# Mutations in a minibinder against a DUF3833 domain-containing protein

The target is a DUF3833 domain-containing protein from Pseudomonadota.

Target sequence: MKPADFKNTTPKLVLEEYFSGKTKATGLFEDRFGTVRNQFTIDTTGTWDGNMLTLDEHFLYQNGKTEFRHWEIIKTGENTYSGATEQIIGIALGQTSGNSFYWTYNYKLDVGDKIWEVRFDDWMFLHDNGTLSNKATVYRWGFKIGTVFLSFQKVPA

Starting binder sequence: DDERKFAILFMLLEFLDEFLAGNVSDEERQAMIRIIQNLIEEYRGVDDDFVDYLKSFENLLRQ

The predicted pose of the binder on its target:
Amino acid sequence: MKPADFKNTTPKLVLEEYFSGKTKATGLFEDRFGTVRNQFTIDTTGTWDGNMLTLDEHFLYQNGKTEFRHWEIIKTGENTYSGATEQIIGIALGQTSGNSFYWTYNYKLDVGDKIWEVRFDDWMFLHDNGTLSNKATVYRWGFKIGTVFLSFQKVPA
Amino acid sequence: DDERKFAILFMLLEFLDEFLAGNVSDEERQAMIRIIQNLIEEYRGVDDDFVDYLKSFENLLRQ
Repeated sequence: MKPADFKNTTPKLVLEEYFSGKTKATGLFEDRFGTVRNQFTIDTTGTWDGNMLTLDEHFLYQNGKTEFRHWEIIKTGENTYSGATEQIIGIALGQTSGNSFYWTYNYKLDVGDKIWEVRFDDWMFLHDNGTLSNKATVYRWGFKIGTVFLSFQKVPA
Repeated sequence: DDERKFAILFMLLEFLDEFLAGNVSDEERQAMIRIIQNLIEEYRGVDDDFVDYLKSFENLLRQ
């Protein structure tokens, strides 16, 4: 599956337009064997300055734990982006194509008693009703450990 | 069941961490290959997708 597969799909996803303002996601982590291991929500506030999209993400997990993540995402072309967050190793390079956004990146993942360097393949798809489906597959040493599924929706101003 | 398979996956990935770092003796490597072969036989015909996954670990350790 690659970005070119979606080039003619609608509605067209413009990342900074969708994420400007507030969004809320609900989702889960499904391990490689199909077992749901975790469920959580994310409250996201996005700010677009004409060049950079800043995302402040507040995670709430089903056990009451919280996390915070800050992304800085620069629009590098009409359909291209580069992004970073504290946990990323290097730079995430991403692109939109039709209703989709795709990036892949190396990430420091807290797995309880240690930190693992993992690879994410992270897909987003915008739907006609304004929801955004997010599917992120997690790999360690090329072995799939699971998939994160999220559904975003915009929060009215 | 799925809890056991998940525990096996994490054990194998932790072993692979040590193997790629050069911290595994040839005796330890061969012992892990034997463990993987036993798991392949345990899951053969029960979960063939997991068997294929286990074979990928074995192949990597045999390099």

Nothing here was measured: the structures and all effects on binding are a model's predictions.

## Binder contacts with target Trp116 and Phe143

The first mutant changes binder Phe10 to Met in helix 1, where the phenyl ring rests against target Trp116. Predicted binding is about the same, and the starting design remains the baseline. Met10 also lies against Trp116, although the salt bridge between binder Glu14 and target Lys114 is lost. A flexible nonpolar chain can apparently stand in for the ring.

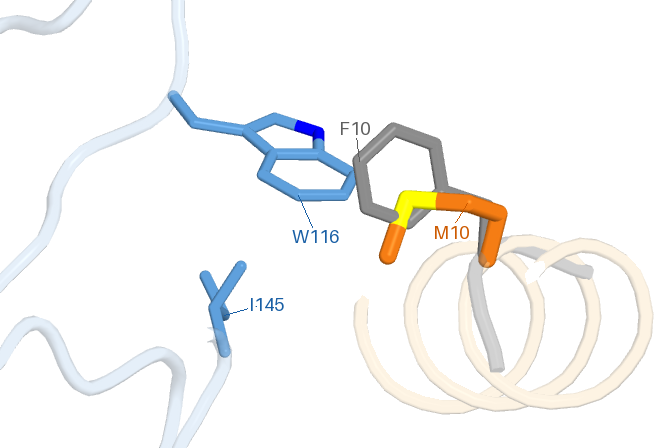
Binder Phe10 to Met, with the old side chain in gray, the new one in orange, and target Trp116 and Ile145 in blue. Here and below, any dashes link polar atoms that lie close in one sampled model; the discussion ignores those that don't recur across predictions.

In helix 3, binder Ser56 touches target Phe143, and the next mutation is Ser56 to Val. The result is a poorer predicted binder, which is set aside. The model cannot place this mutant reliably on the target, so contacts offer no explanation. One possibility is that a beta-branched side chain fits this helical site badly.

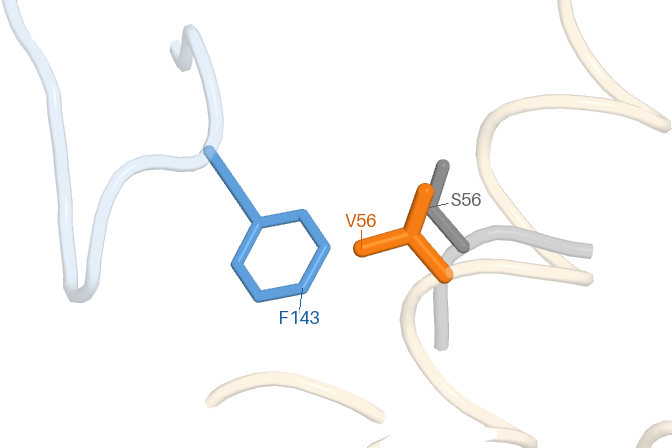
Binder Ser56 to Val, beside target Phe143.

Binder Phe10 to Leu again replaces the ring that meets target Trp116. The modelled interface is essentially unchanged, and Phe10 stays. Leucine keeps the contact, as methionine does, which suggests that the position needs hydrophobic surface more than aromaticity.

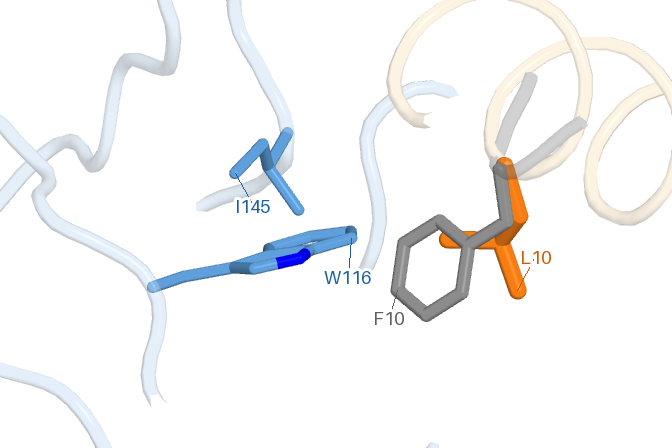
Binder Phe10 to Leu, with target Trp116 and Ile145.

## Helix 1 along target Phe33 and Trp141

Binder Phe6 to Trp enlarges a side chain that sits against target Asp31, Phe33 and Arg37. The modelled interface improves, and this mutant becomes the baseline. Trp6 retains those neighbours and also reaches target Phe29 and Ile145. The larger indole probably covers nonpolar surface on the target's strands that the phenyl ring leaves open.

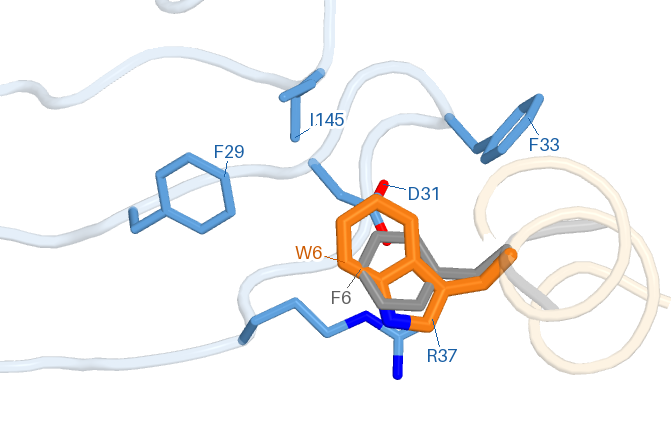
Binder Phe6 to Trp, among target Phe29, Asp31, Phe33, Arg37 and Ile145.

Farther along helix 1, binder Leu16 contacts target Trp141 and Phe143. With Leu16 to Tyr, the modelled interface deteriorates, so leucine is retained. Tyr16 touches only Trp141. Elsewhere, binder Tyr53 gains a hydrogen bond to target Arg32, while binder Asp2 loses one to target Thr35. The phenol ring may be too bulky here, shifting how the binder sits.

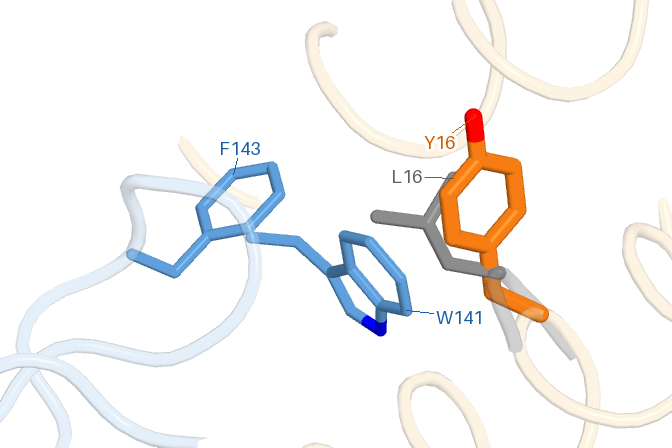
Binder Leu16 to Tyr, with target Trp141 and Phe143.

A double mutant combines binder Phe10 to Met, at the contact with target Trp116, and Asp17 to His. Asp17 forms a salt bridge with target Arg140 and a hydrogen bond to target Trp141. This is a far poorer predicted binder, and neither mutation is kept. Met10 still meets Trp116, but His17 offers only a hydrogen bond to Arg140, and binder Asp2 loses its bond to target Thr35. Since Met10 alone makes little difference in the starting design, the likelier cause is removal of the carboxylate that pairs with the arginine.

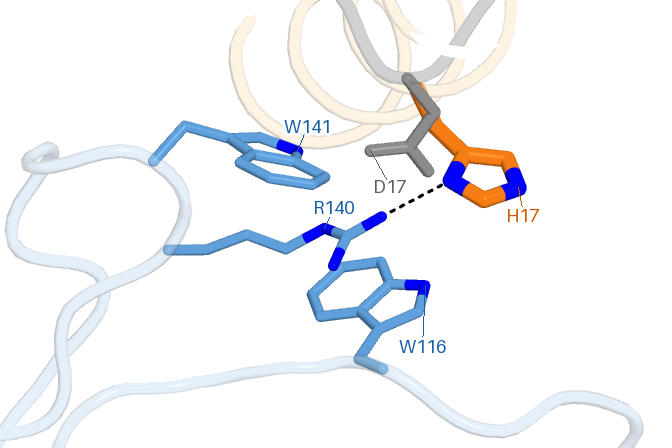
Binder Asp17 to His, near target Trp116, Arg140 and Trp141.

Near the binder's N terminus, Asp2 to Asn alters the residue that hydrogen-bonds to target Thr35. The mutant is a better predicted binder and takes over as the baseline. Asn2 lies against target Phe33 and forms a hydrogen bond to its backbone. An amide can donate hydrogen bonds as well as accept them, which may suit this target loop better than a charged carboxylate.

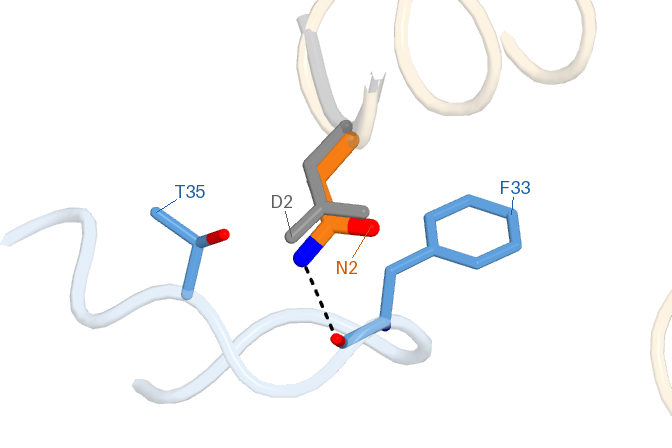
Binder Asp2 to Asn, with target Phe33 and Thr35.

Binder Leu16 to Tyr recurs on the baseline carrying Asn2 and Trp6, where leucine still touches target Trp141 and Phe143. Predicted binding is again poorer, and the mutation is dropped. Tyr16 keeps only Trp141. Binder Leu9 now reaches target Arg32, but binder Leu13 parts from target Phe143, and binder Tyr53 loses its hydrogen bond to the backbone of target Lys144. The large ring seems to disturb the packing around it.

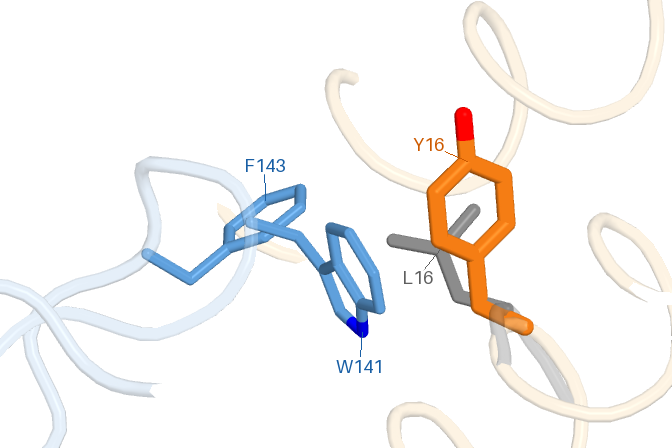
Binder Leu16 to Tyr, alongside target Trp141 and Phe143.

The next mutant pairs binder Asp17 to Tyr with Leu60 to Phe. Asp17 bonds to target Arg140 and Trp141, while Leu60, in helix 3, rests on target Phe143. The modelled interface deteriorates, leaving the baseline in place. Tyr17 leans on Trp141 without the former polar bonds, and Phe60 finds no consistent partner. Binder Trp6 picks up target Phe29 and binder Glu14 packs against target Lys114, but binder Leu13 loses Phe143. The missing salt bridge is a plausible cause, although neither mutation is tested alone.

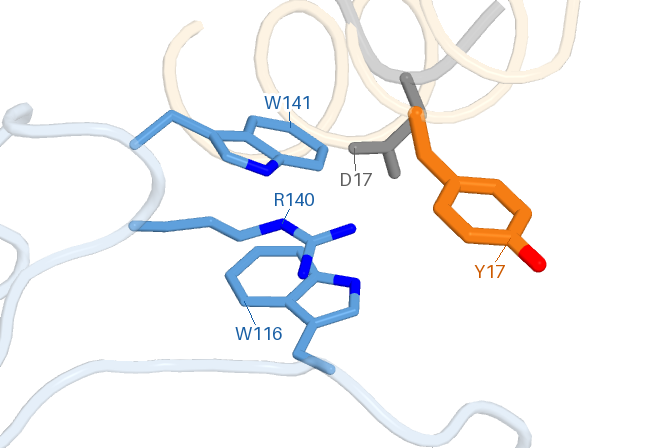
Binder Asp17 to Tyr, with target Trp116, Arg140 and Trp141.

Binder Trp6 to Arg replaces the indole that, in this baseline, contacts target Asp31, Phe33, Arg37 and Ile145. A much poorer predicted binder results, and Trp6 stays. Arg6 touches only Phe33 and Arg37, bringing its positive charge close to that of Arg37. Repulsion and lost nonpolar packing probably both contribute.

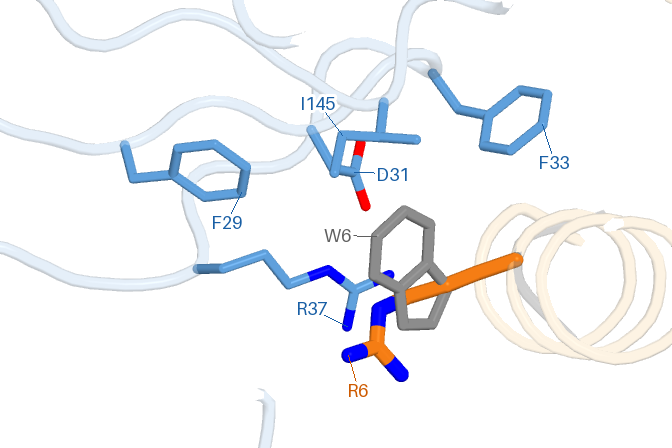
Binder Trp6 to Arg, among target Phe29, Asp31, Phe33, Arg37 and Ile145.

## Nonpolar packing around target Phe33, Trp141 and Phe143

Binder Leu9 to Met and Leu60 to Phe come together in one mutant, changing residues that touch target Phe33 and Phe143, respectively. The modelled interface improves, and both mutations enter the baseline. Met9 keeps Phe33 and extends to target Ile145, Phe60 lies against Phe143, and binder Tyr53 gains contact with Phe33. Methionine's longer reach and the pairing of aromatic rings could each help, but their contributions cannot be separated.

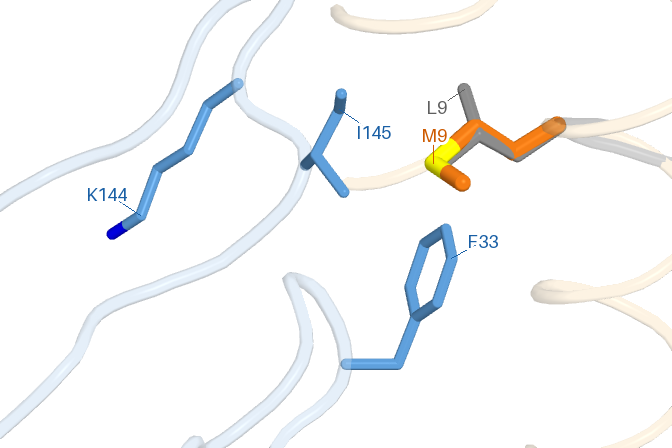
Binder Leu9 to Met, with target Phe33, Lys144 and Ile145.

Binder Leu16 to Val shortens the side chain that meets target Trp141 and Phe143. This gives a better predicted binder, and Val16 is carried forward. Valine touches only Trp141, so the contacts do not account for the gain. Tyrosine gives up Phe143 too, with the opposite outcome, which suggests that a compact side chain matters more here than that contact.

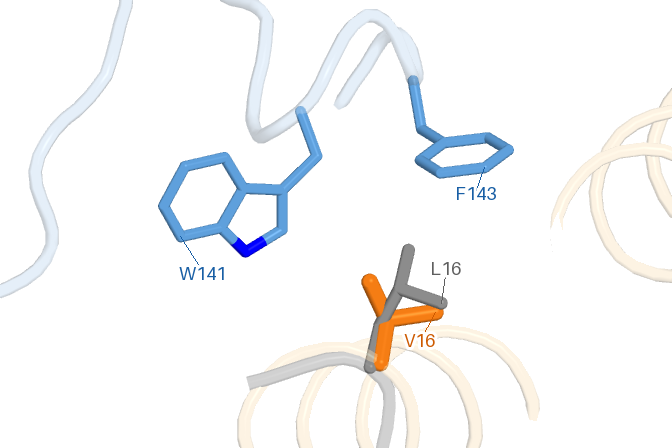
Binder Leu16 to Val, beside target Trp141 and Phe143.

Another double mutant carries binder Leu20 to Val and Asp26 to Glu. Leu20 sits against target Trp141, whereas Asp26, in helix 2, has no lasting contact with the target. Predicted binding holds roughly level, and the baseline is kept. Val20 still reaches Trp141 and Glu26 remains without a partner, so both changes appear to be tolerated.

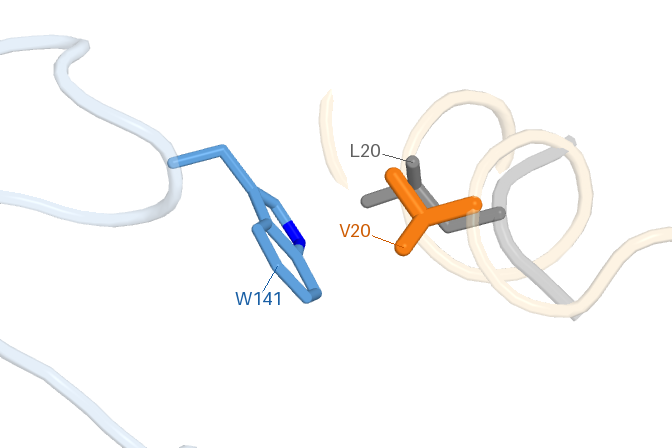
Binder Leu20 to Val, next to target Trp141.

Binder Met9 spans target Phe33 and Ile145, and the next mutation is Met9 to Ile. The modelled interface deteriorates sharply, so methionine remains. Ile9 holds Phe33 but not Ile145, and binder Tyr53 also loses Phe33. These are the contacts gained when Met9 and Phe60 enter together, supporting the inference that a long, unbranched chain fits where a shorter, beta-branched one does not.

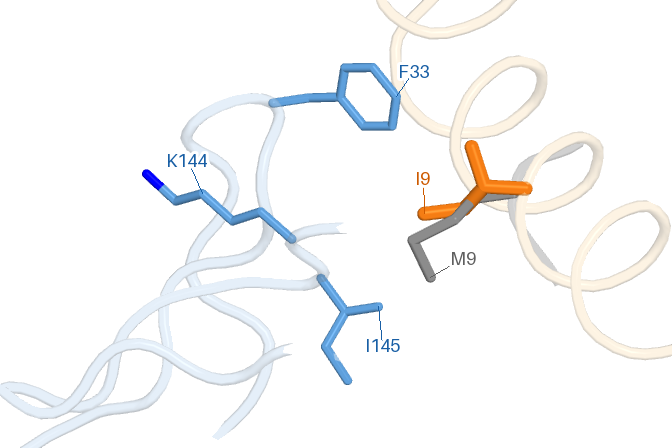
Binder Met9 to Ile, with target Phe33, Lys144 and Ile145.

## The ends of helix 1 and the face of helix 3

Binder Asp17 to Tyr is now combined with Leu20 to Phe. In the baseline, Asp17 bonds to target Arg140 and Trp141, and Leu20 rests on the same tryptophan. The mutant is a far poorer predicted binder and is discarded. Both new rings contact Trp141, but the salt bridge and hydrogen bond are gone. Aromatic packing seems a weak substitute for those bonds, though this mutant alone cannot apportion the loss.

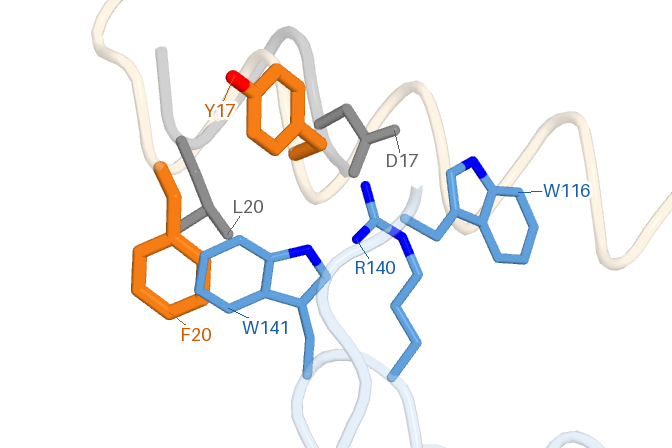
Binder Asp17 to Tyr and Leu20 to Phe, with target Trp116, Arg140 and Trp141.

Binder Asn2 to Ser changes a residue that touches target Phe33, hydrogen-bonds to its backbone and, in the current baseline, also bonds to target Thr35. There is no appreciable change in predicted binding, and Asn2 is retained. Ser2 keeps only the bond to Thr35, while binder Trp6 regains target Phe29. A small, neutral polar residue may be enough here, even without the Phe33 contact.

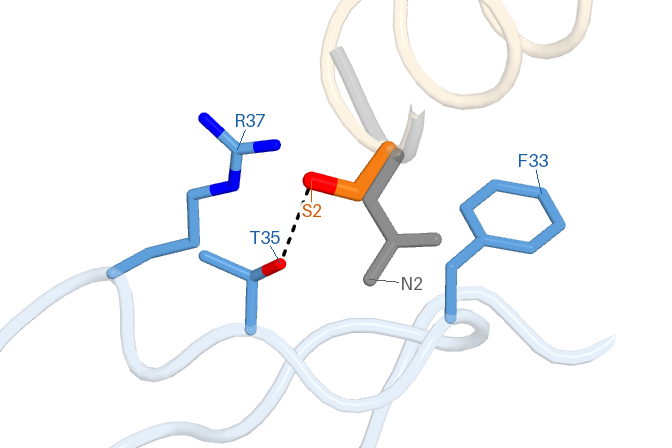
Binder Asn2 to Ser, near target Phe33, Thr35 and Arg37.

In helix 3, binder Phe57 to Val replaces a ring that lies against target Phe143. The modelled interface deteriorates greatly, and Phe57 stays. Val57 still touches Phe143, binder Ser56 joins it there, and binder Met9 reaches target Arg32. However, binder Tyr53 loses both its contact with target Phe33 and its hydrogen bond to the backbone of target Lys144. The large ring probably helps to seat helix 3 so that Tyr53 can engage the target.

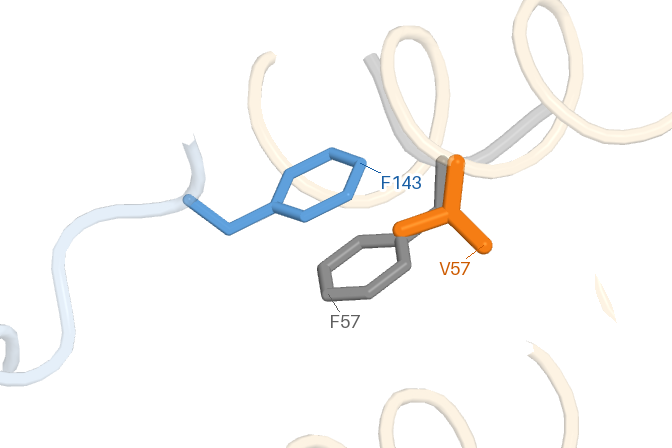
Binder Phe57 to Val, beside target Phe143.

Binder Leu20 to Phe is made on its own, at the contact with target Trp141. It yields a poorer predicted binder and is not adopted. Phe20 still meets Trp141, so the contacts leave the result unexplained, though the ring may be too large for a site that accepts leucine or valine. The loss is smaller than when Tyr17 accompanies it, implying that Asp17 to Tyr carries a cost of its own.

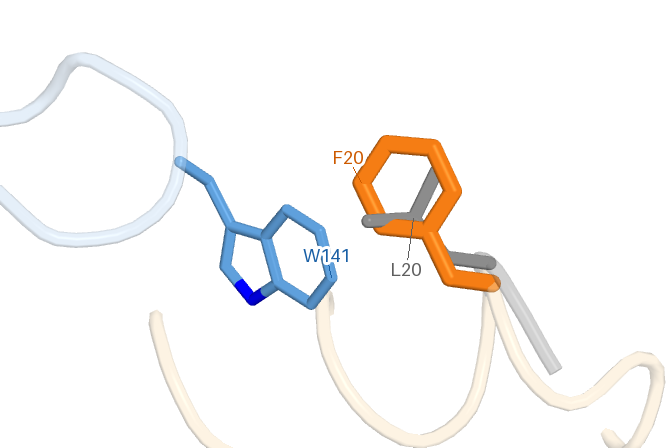
Binder Leu20 to Phe, next to target Trp141.

## The whole interface

The best design carries Asp2 to Asn, Phe6 to Trp, Leu9 to Met, Leu16 to Val and Leu60 to Phe. It is a far better predicted binder than the starting design, and its interface is modelled with confidence.

Final binder sequence: DNERKWAIMFMLLEFVDEFLAGNVSDEERQAMIRIIQNLIEEYRGVDDDFVDYLKSFENFLRQ

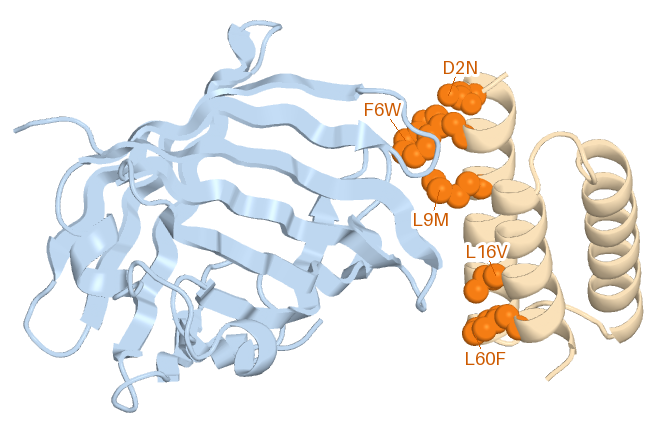
The final complex, with the target in pale blue, the binder in pale orange and the side chains that differ from the start as orange spheres.

The predictions favor a binder that covers the target's aromatic residues with well-fitted nonpolar side chains from helices 1 and 3. Around target Phe33 and Ile145, they prefer a large indole at binder position 6 and a long, flexible methionine at 9. Against target Trp116, binder position 10 accepts Phe, Leu or Met. Beside target Trp141, compact aliphatic residues do best, with Val at binder position 16 and Leu or Val at 20. Target Phe143 is met by binder Leu13, Tyr53, Phe57 and Phe60, and among these the evidence for a large ring is clearest at 57.

Among polar contacts, the predictions favor an aspartate at binder position 17, paired with target Arg140 and Trp141, and a neutral hydrogen-bonding residue at position 2. Binder Glu3, Glu14 and Asp49 form modelled salt bridges with target Arg37, Lys114 and Arg32, respectively, although no mutant changes these residues. The changes to avoid, on these predictions, are a positive charge at binder position 6, bulky rings at 16 or 20, loss of the carboxylate at 17, isoleucine at 9, and valine at 56 or 57.